User: The target is a NfeD-like C-terminal domain-containing protein from Cyanobacteriota.

Target sequence: MTNTLATPKRITLFDHPGIAEVVRVISSTERGRVKFKASFWPARFYHPSQSDDCVLPTEQVTVVGIDGITLLVMPIHASAQIA

Starting binder: SNNKVDLDKIVKKFVRAIRNGAIDGEALLEIFSELMKEVPEEQQDELVDKFEEAYEKVIAELES

Predicted starting complex, target first:
């Protein structure tokens, strides 16, 4: 019998990142809120850069995963434009 | 008010799903989305807060 850990608080990364619209500012120190797939979600940066960047309401982010019910997001330019 | 969805009922469904094992990200995403569809958009922001609180409470109970 495998012992199922009650809640492995592990990040789940999505195979196909999505796009969400910010509705409450997201910063490196505070969770924000996004509208994703017609629903609101709490959201935080997946990998907060050490810059003071934040993403303001109406801007878009890439949704790369989830931690609990908090979406993990990245700024669009960090994920899309580097390639 | 009778014009609003009863968010406590929605939260109970969410808690029951977590207790039945919907605790990983993909399962949570599905049940979260399903339950949000039962609620008008104007109530969804409040429901997010309730889901966060309920999630943390249930996870803490399961870990105890």
């Amino acid at each position: 019998m495998t012992n199922t850990l009650a809640t492995p608080k592990r990040i789940t990364l999505f195979d196909h990142p999505g796009i969400a619209e910010v509705v409450r500012v997201i910063s490196s120190t505070e969770r924000g809120r996004v509208k994703f797939k017609a629903s609101f979600w709490p959201a935080r940066f997946y990998h907060p850069s050490q810059s003071d960047d934040c993403v303001l309401p109406t801007e878009q982010v890439t949704v790369v995963g989830i931690d609990g019910i908090t979406l993990l997001v990245m700024p669009i330019h960090a994920s899309a434009q580097i390639a | 008010s009778n014009n609003k969805v009863d968010l406590d009922k929605i939260v109970k469904k969410f808690v029951r799903a977590i207790r039945n094992g919907a605790i990983d990200g993909e399962a949570l995403l599905e049940i979260f989305s399903e339950l949000m569809k039962e609620v008008p958009e104007e109530q969804q922001d409040e429901l997010v807060d309730k889901f966060e609180e309920a999630y943390e409470k249930v996870i803490a109970e399961l870990e105890s």

Expert: All structures and binding outcomes here are computed predictions, not experimental measurements.

User: What do the binder substitutions F32D and E63Y do?

Expert: F32, in helix 2, rests against target W41 and I69; E63, in helix 3, has no steady partner. Predicted binding is unchanged, so the starting binder remains the working design. D32 keeps both neighbours and Y63 only grazes target A6, suggesting that position 32 can do without a ring.

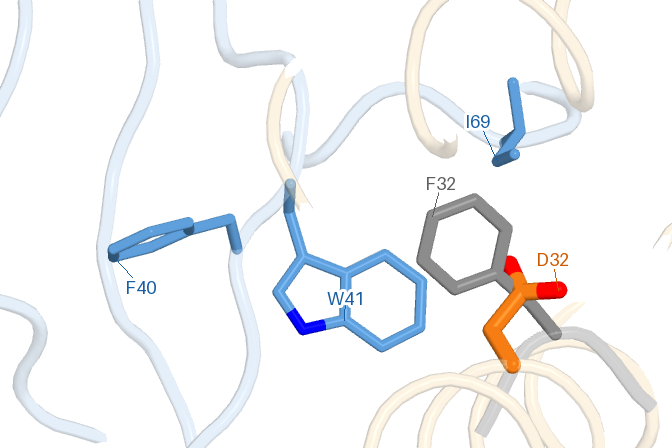
F32D beside target F40, W41 and I69, with the old side chain gray, the new one orange and target residues blue. In every panel, a dashed line is a polar contact in that particular model; the description keeps to bonds found in a majority of the models.

User: What about L29F?

Expert: L29, in helix 2, touches target F14 and W41. The modelled interface improves, and L29F is kept. The ring lies against target F36, K37 and W41, probably covering this largely aromatic patch better than leucine.

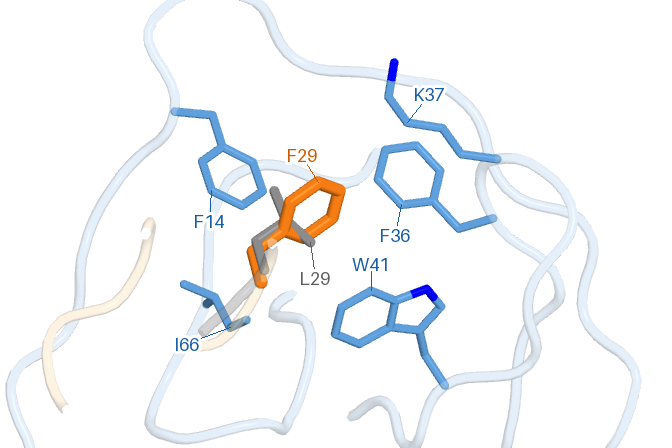
L29F with target F14, F36, K37, W41 and I66.

User: And F32H with M36A?

Expert: F32 now contacts target F40, W41, P42 and I69; M36, a turn along, meets target S39 and F40. Computed binding goes up, and both substitutions join the working design. H32 stays against W41 and hydrogen-bonds to the F40 backbone, while A36 just brushes S39. The new bond may help, though neither substitution is isolated.

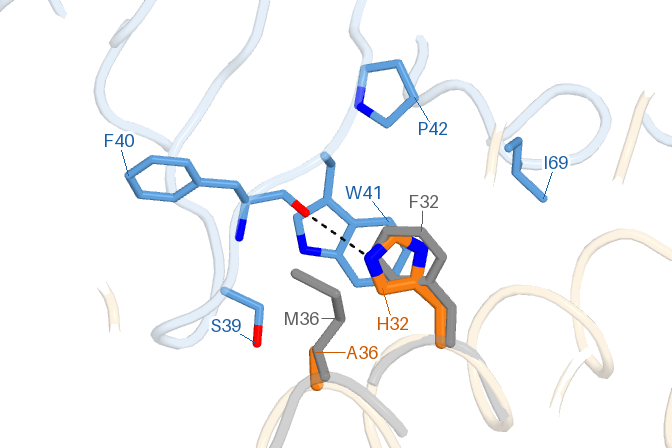
F32H and M36A with target S39, F40, W41, P42 and I69.

User: How do I23Q and H32W fare?

Expert: Loop residue I23 makes a backbone hydrogen bond with target R10, and H32 bonds to target F40. Predicted binding holds level, and neither is adopted. Q23 loses its contact, while W32 preserves the F40 bond and touches target W41, P42 and I69, so loss and gain may cancel.

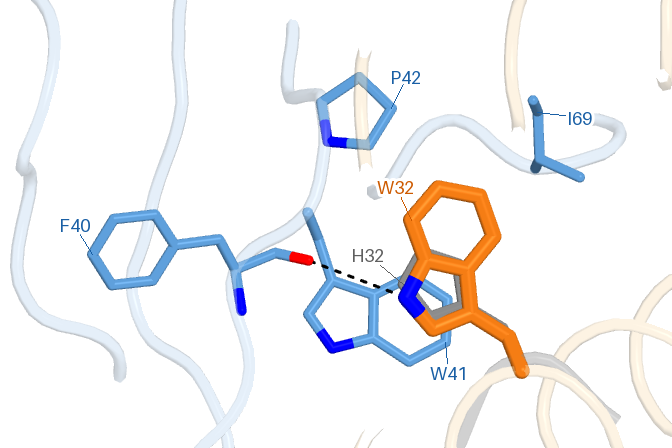
H32W with target F40, W41, P42 and I69.

User: What happens with E26P, A36E and D49F?

Expert: In helix 2, E26 and A36 graze target T12 and S39 respectively; in helix 3, D49 forms a salt bridge with target R33. The calculation strongly disfavors this mutant and cannot place it reliably. Losing the bridge or straining a helix with proline could be responsible.

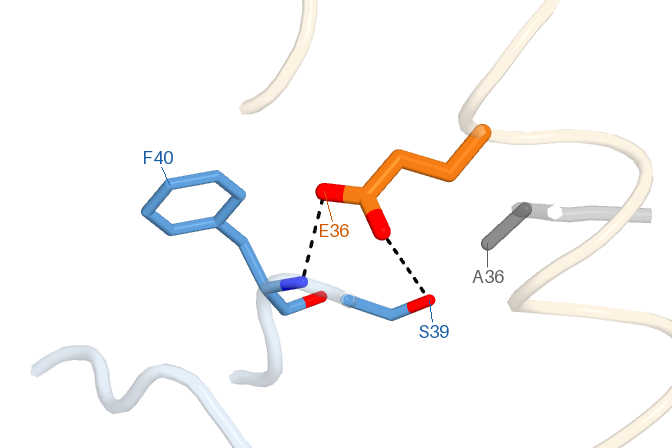
A36E with target S39 and F40.

User: And D45M with E52T?

Expert: Both helix 3 acids pair with target arginines, D45 with R24 and R33, E52 with R31 and R33. Computed binding goes down sharply. M45 retains only a contact with target F40, and T52 hardly reaches the target. The likely cause is that neutral side chains cannot replace those salt bridges.

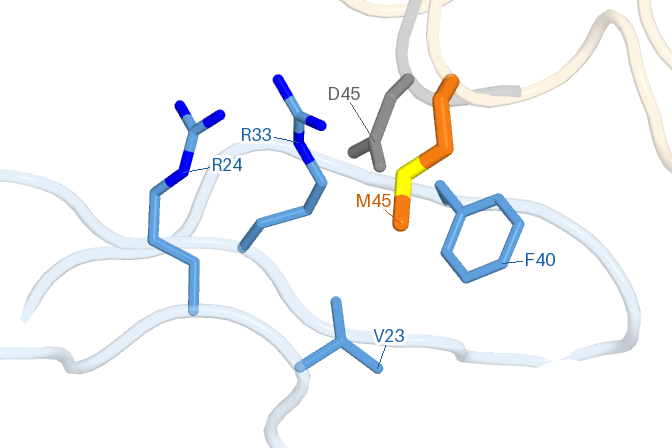
D45M with target V23, R24, R33 and F40.

User: What about G25V and Q44F?

Expert: G25, in helix 2, skims target R10, T12 and I66. Q44, in helix 3, touches target S39 and hydrogen-bonds to the target's F40 backbone. The modelled interface deteriorates greatly. V25 meets target T12 and F14, and F44 meets target R33 and F40 through P42, but the binder shifts and its L28 leaves target G68 and I69. The added bulk may not fit the original arrangement.

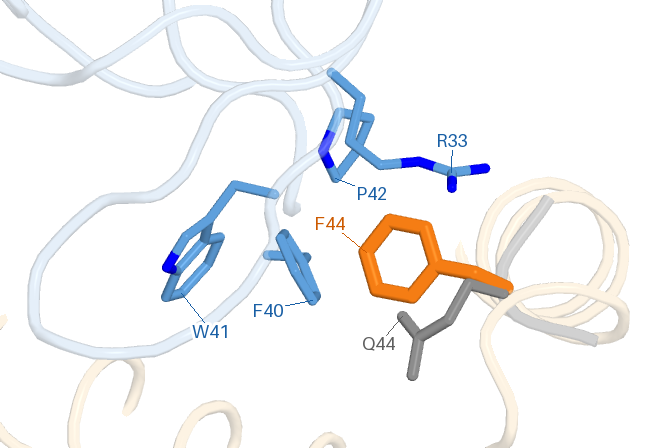
Q44F with target R33, F40, W41 and P42, the old binder overlaid on the new pose.

User: What does S33T do?

Expert: S33, in helix 2, lightly touches target W41. Predicted binding is unchanged, and serine stays. T33 only brushes target S39 and W41, so its extra methyl apparently adds little.

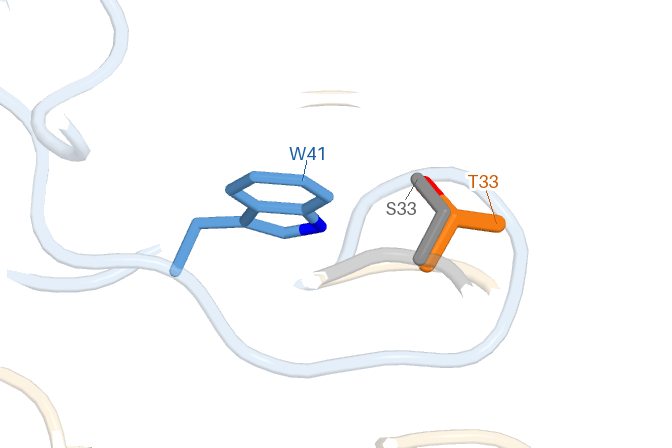
S33T beside target W41.

User: And I23F with A36E?

Expert: I23 rests on and bonds to target R10, while A36 grazes target S39. This mutant is predicted to bind much more weakly. F23 trades R10 for target P8, and E36 finds no salt bridge. The R10 bond also disappears with S33T, at no evident cost, so the bulky ring or unpaired charge seems a likelier cause.

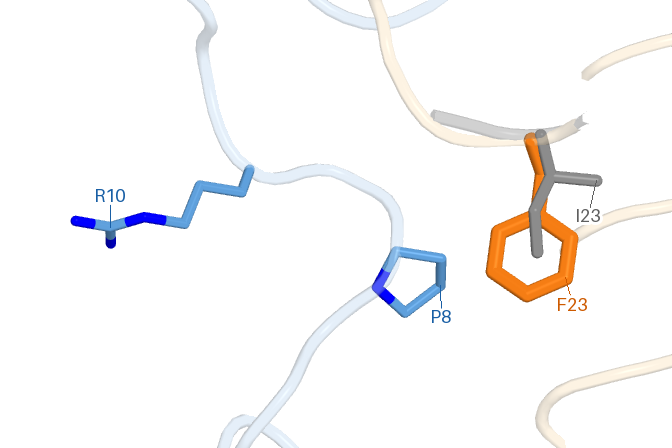
I23F with target P8 and R10.

User: How about E26N, Q44N and Y55R?

Expert: E26 brushes target T12, Q44 bonds to target F40, and Y55, in helix 3, covers target G68 and I69. Predicted binding is greatly reduced. N26 makes only light contact, the shorter N44 loses the hydrogen bond, and R55 gives up I69 while approaching target R10. Charge repulsion and lost contacts may both contribute.

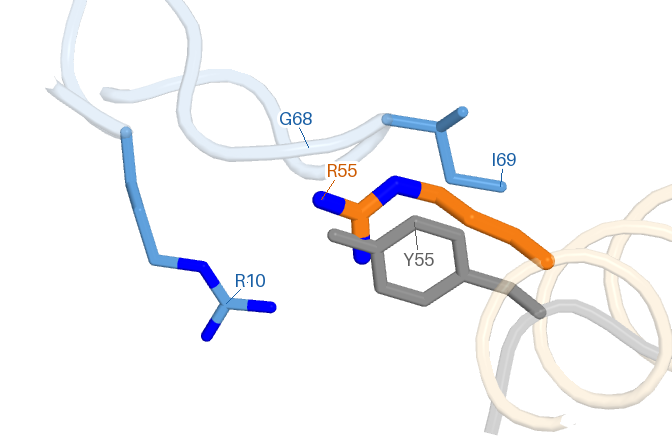
Y55R with target R10, G68 and I69.

User: What comes of E26D, F29M and K37P?

Expert: In helix 2, E26 grazes target T12, and the binder's K37 grazes target S39. F29 contacts target F14, F36, K37, W41, I66 and L71. The mutant is favored by the calculation and becomes the working design. D26 remains peripheral, M29 keeps the patch except I66 and L71, and P37 settles against target A38 and S39. Proline's closer fit might explain the gain, but the three change together.

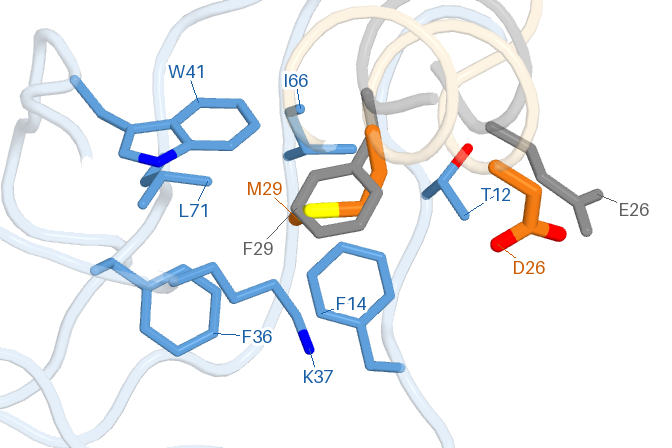
F29M and E26D with target T12, F14, F36, K37, W41, I66 and L71.

User: And L28S with H32Y?

Expert: L28, in helix 2, lies against target G68; H32 bonds to target F40 and touches W41. Computed binding goes down. Y32 preserves those contacts and adds target I69, whereas S28 scarcely reaches G68. Losing leucine's nonpolar cover is a plausible cause, though tyrosine may share the blame.

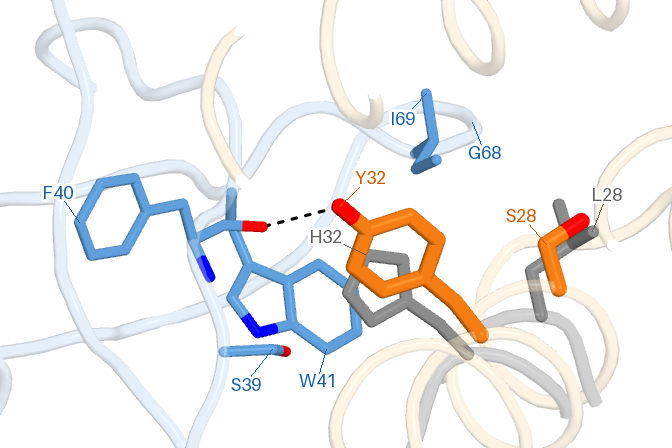
H32Y and L28S with target S39, F40, W41, G68 and I69.

User: What about D45L, E52L and I59F?

Expert: Along helix 3, D45 pairs with target R24 and R33, E52 pairs with target R31, and I59 skims target R10. The modelled interface deteriorates markedly. The leucines still touch the target but form no salt bridges, and F59 only brushes target K9 and R10. Nonpolar contact again seems a poor substitute for charge pairing.

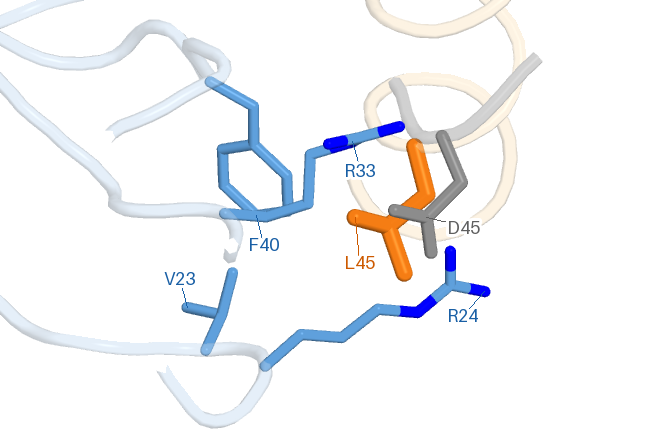
D45L with target V23, R24, R33 and F40.

User: What does S64Q do?

Expert: S64, the binder's C-terminal residue, has no stable target contact. Computed binding stays about the same, and the substitution is dropped. Q64 finds no partner either, probably being too far away.

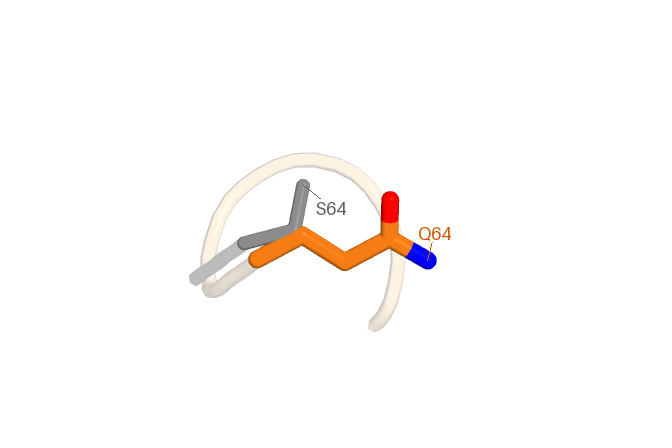
S64Q, with no target residue near enough to draw.

User: And E41Y, D45S and F51S?

Expert: In helix 3, E41 pairs with target K35, D45 pairs with target R24 and R33, and F51 grazes target I69. The mutant is predicted to bind far more weakly. No dependable bound arrangement emerges. Removing two acids plausibly weakens attraction, and losing F51 might loosen the binder's own core.

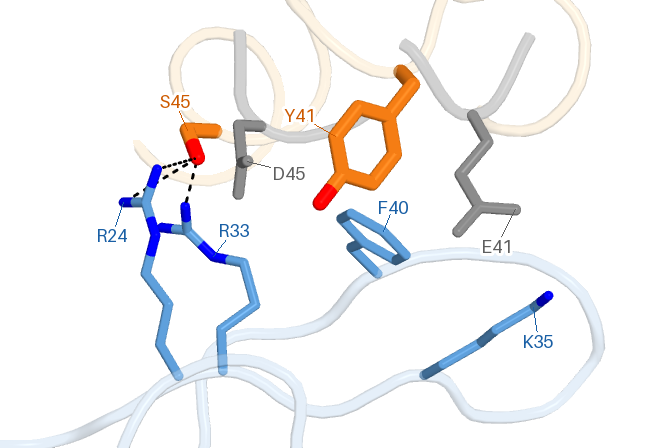
D45S and E41Y with target R24, R33, K35 and F40.

User: What happens with the reversion M29F?

Expert: M29 contacts target F14, F36, K37 and W41. Predicted binding is unchanged, so methionine stays. F29 also reaches target I66 and L71, without evident benefit. This suggests the earlier three-way gain comes from E26D or K37P.

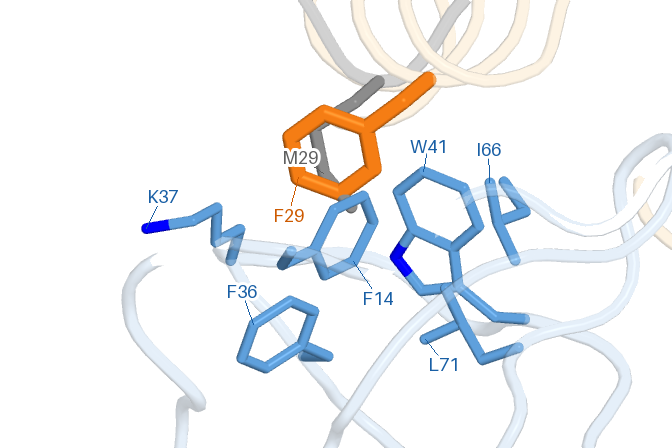
M29F with target F14, F36, K37, W41, I66 and L71.

User: How about I10V with S33T?

Expert: I10, in helix 1, has no lasting target contact, and S33 skims target K37 and W41. The calculation shows no clear preference, and the working design stands. V10 stays off the interface, while T33 sits more firmly against target K37, apparently too small a change to matter.

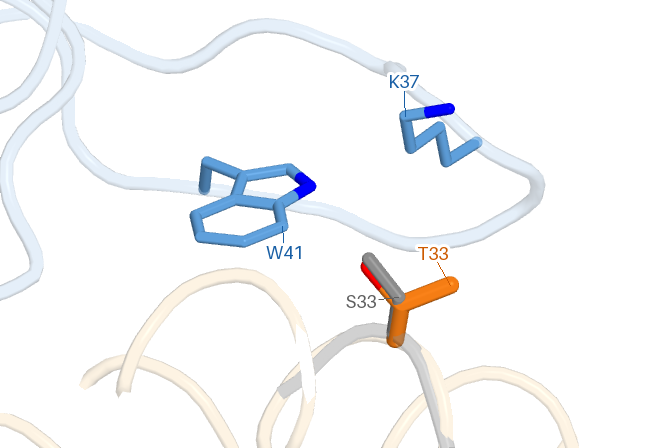
S33T with target K37 and W41.

User: And N3H with D26L?

Expert: Loop residue N3 has no steady partner, and D26 brushes target T12 and F14. Computed binding is level, so neither is kept. H3 remains unengaged. L26 fits more closely against those target residues, perhaps offset by binder M29 losing target F36.

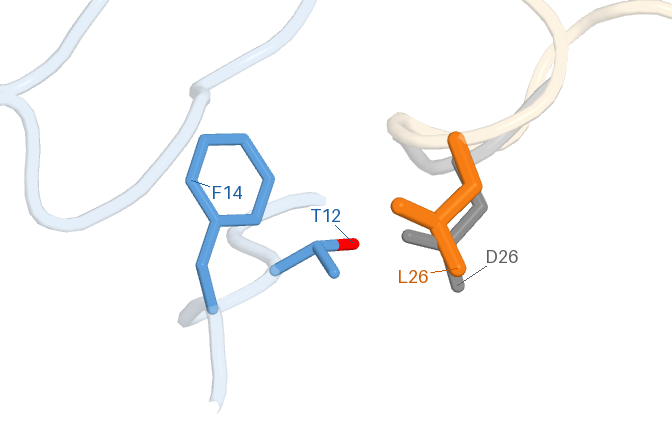
D26L with target T12 and F14.

User: Which design is best overall, and what does this target want?

Expert: The best carries E26D, L29M, F32H, M36A and K37P, and is predicted to bind much more tightly than the start, with a confidently modelled interface.

Final binder: SNNKVDLDKIVKKFVRAIRNGAIDGDALMEIHSELAPEVPEEQQDELVDKFEEAYEKVIAELES

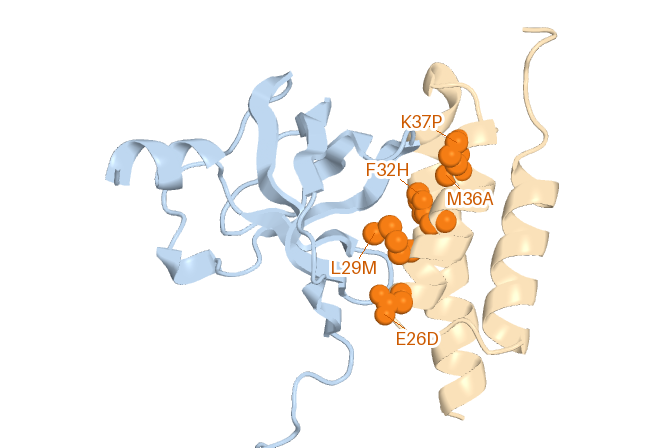
The final complex, with the target pale blue, the binder pale orange and side chains that differ from the start as orange spheres.

The predictions favor an acidic face on helix 3: E41 for target K35, D45 for target R24 and R33, D49 for target R33, and E52 for target R31. Among these, nonpolar V48 rests on target R33, F40 and P42.

They also favor methionine or phenylalanine at binder position 29 for the aromatic patch around target W41, and hydrogen-bonding side chains, H32 and Q44, for the target's F40 backbone. Binder F14, L28 and Y55 cover the target's G68–I69 loop, compact P37 fits against target A38 and S39, and G25 makes a backbone hydrogen bond with target T12.

The changes to avoid, all inferred from combined substitutions, are neutralizing the helix 3 interface acids, adding bulk at binder positions 25 and 44, shrinking L28, placing glutamate at 36, and bringing positive charge near target R10.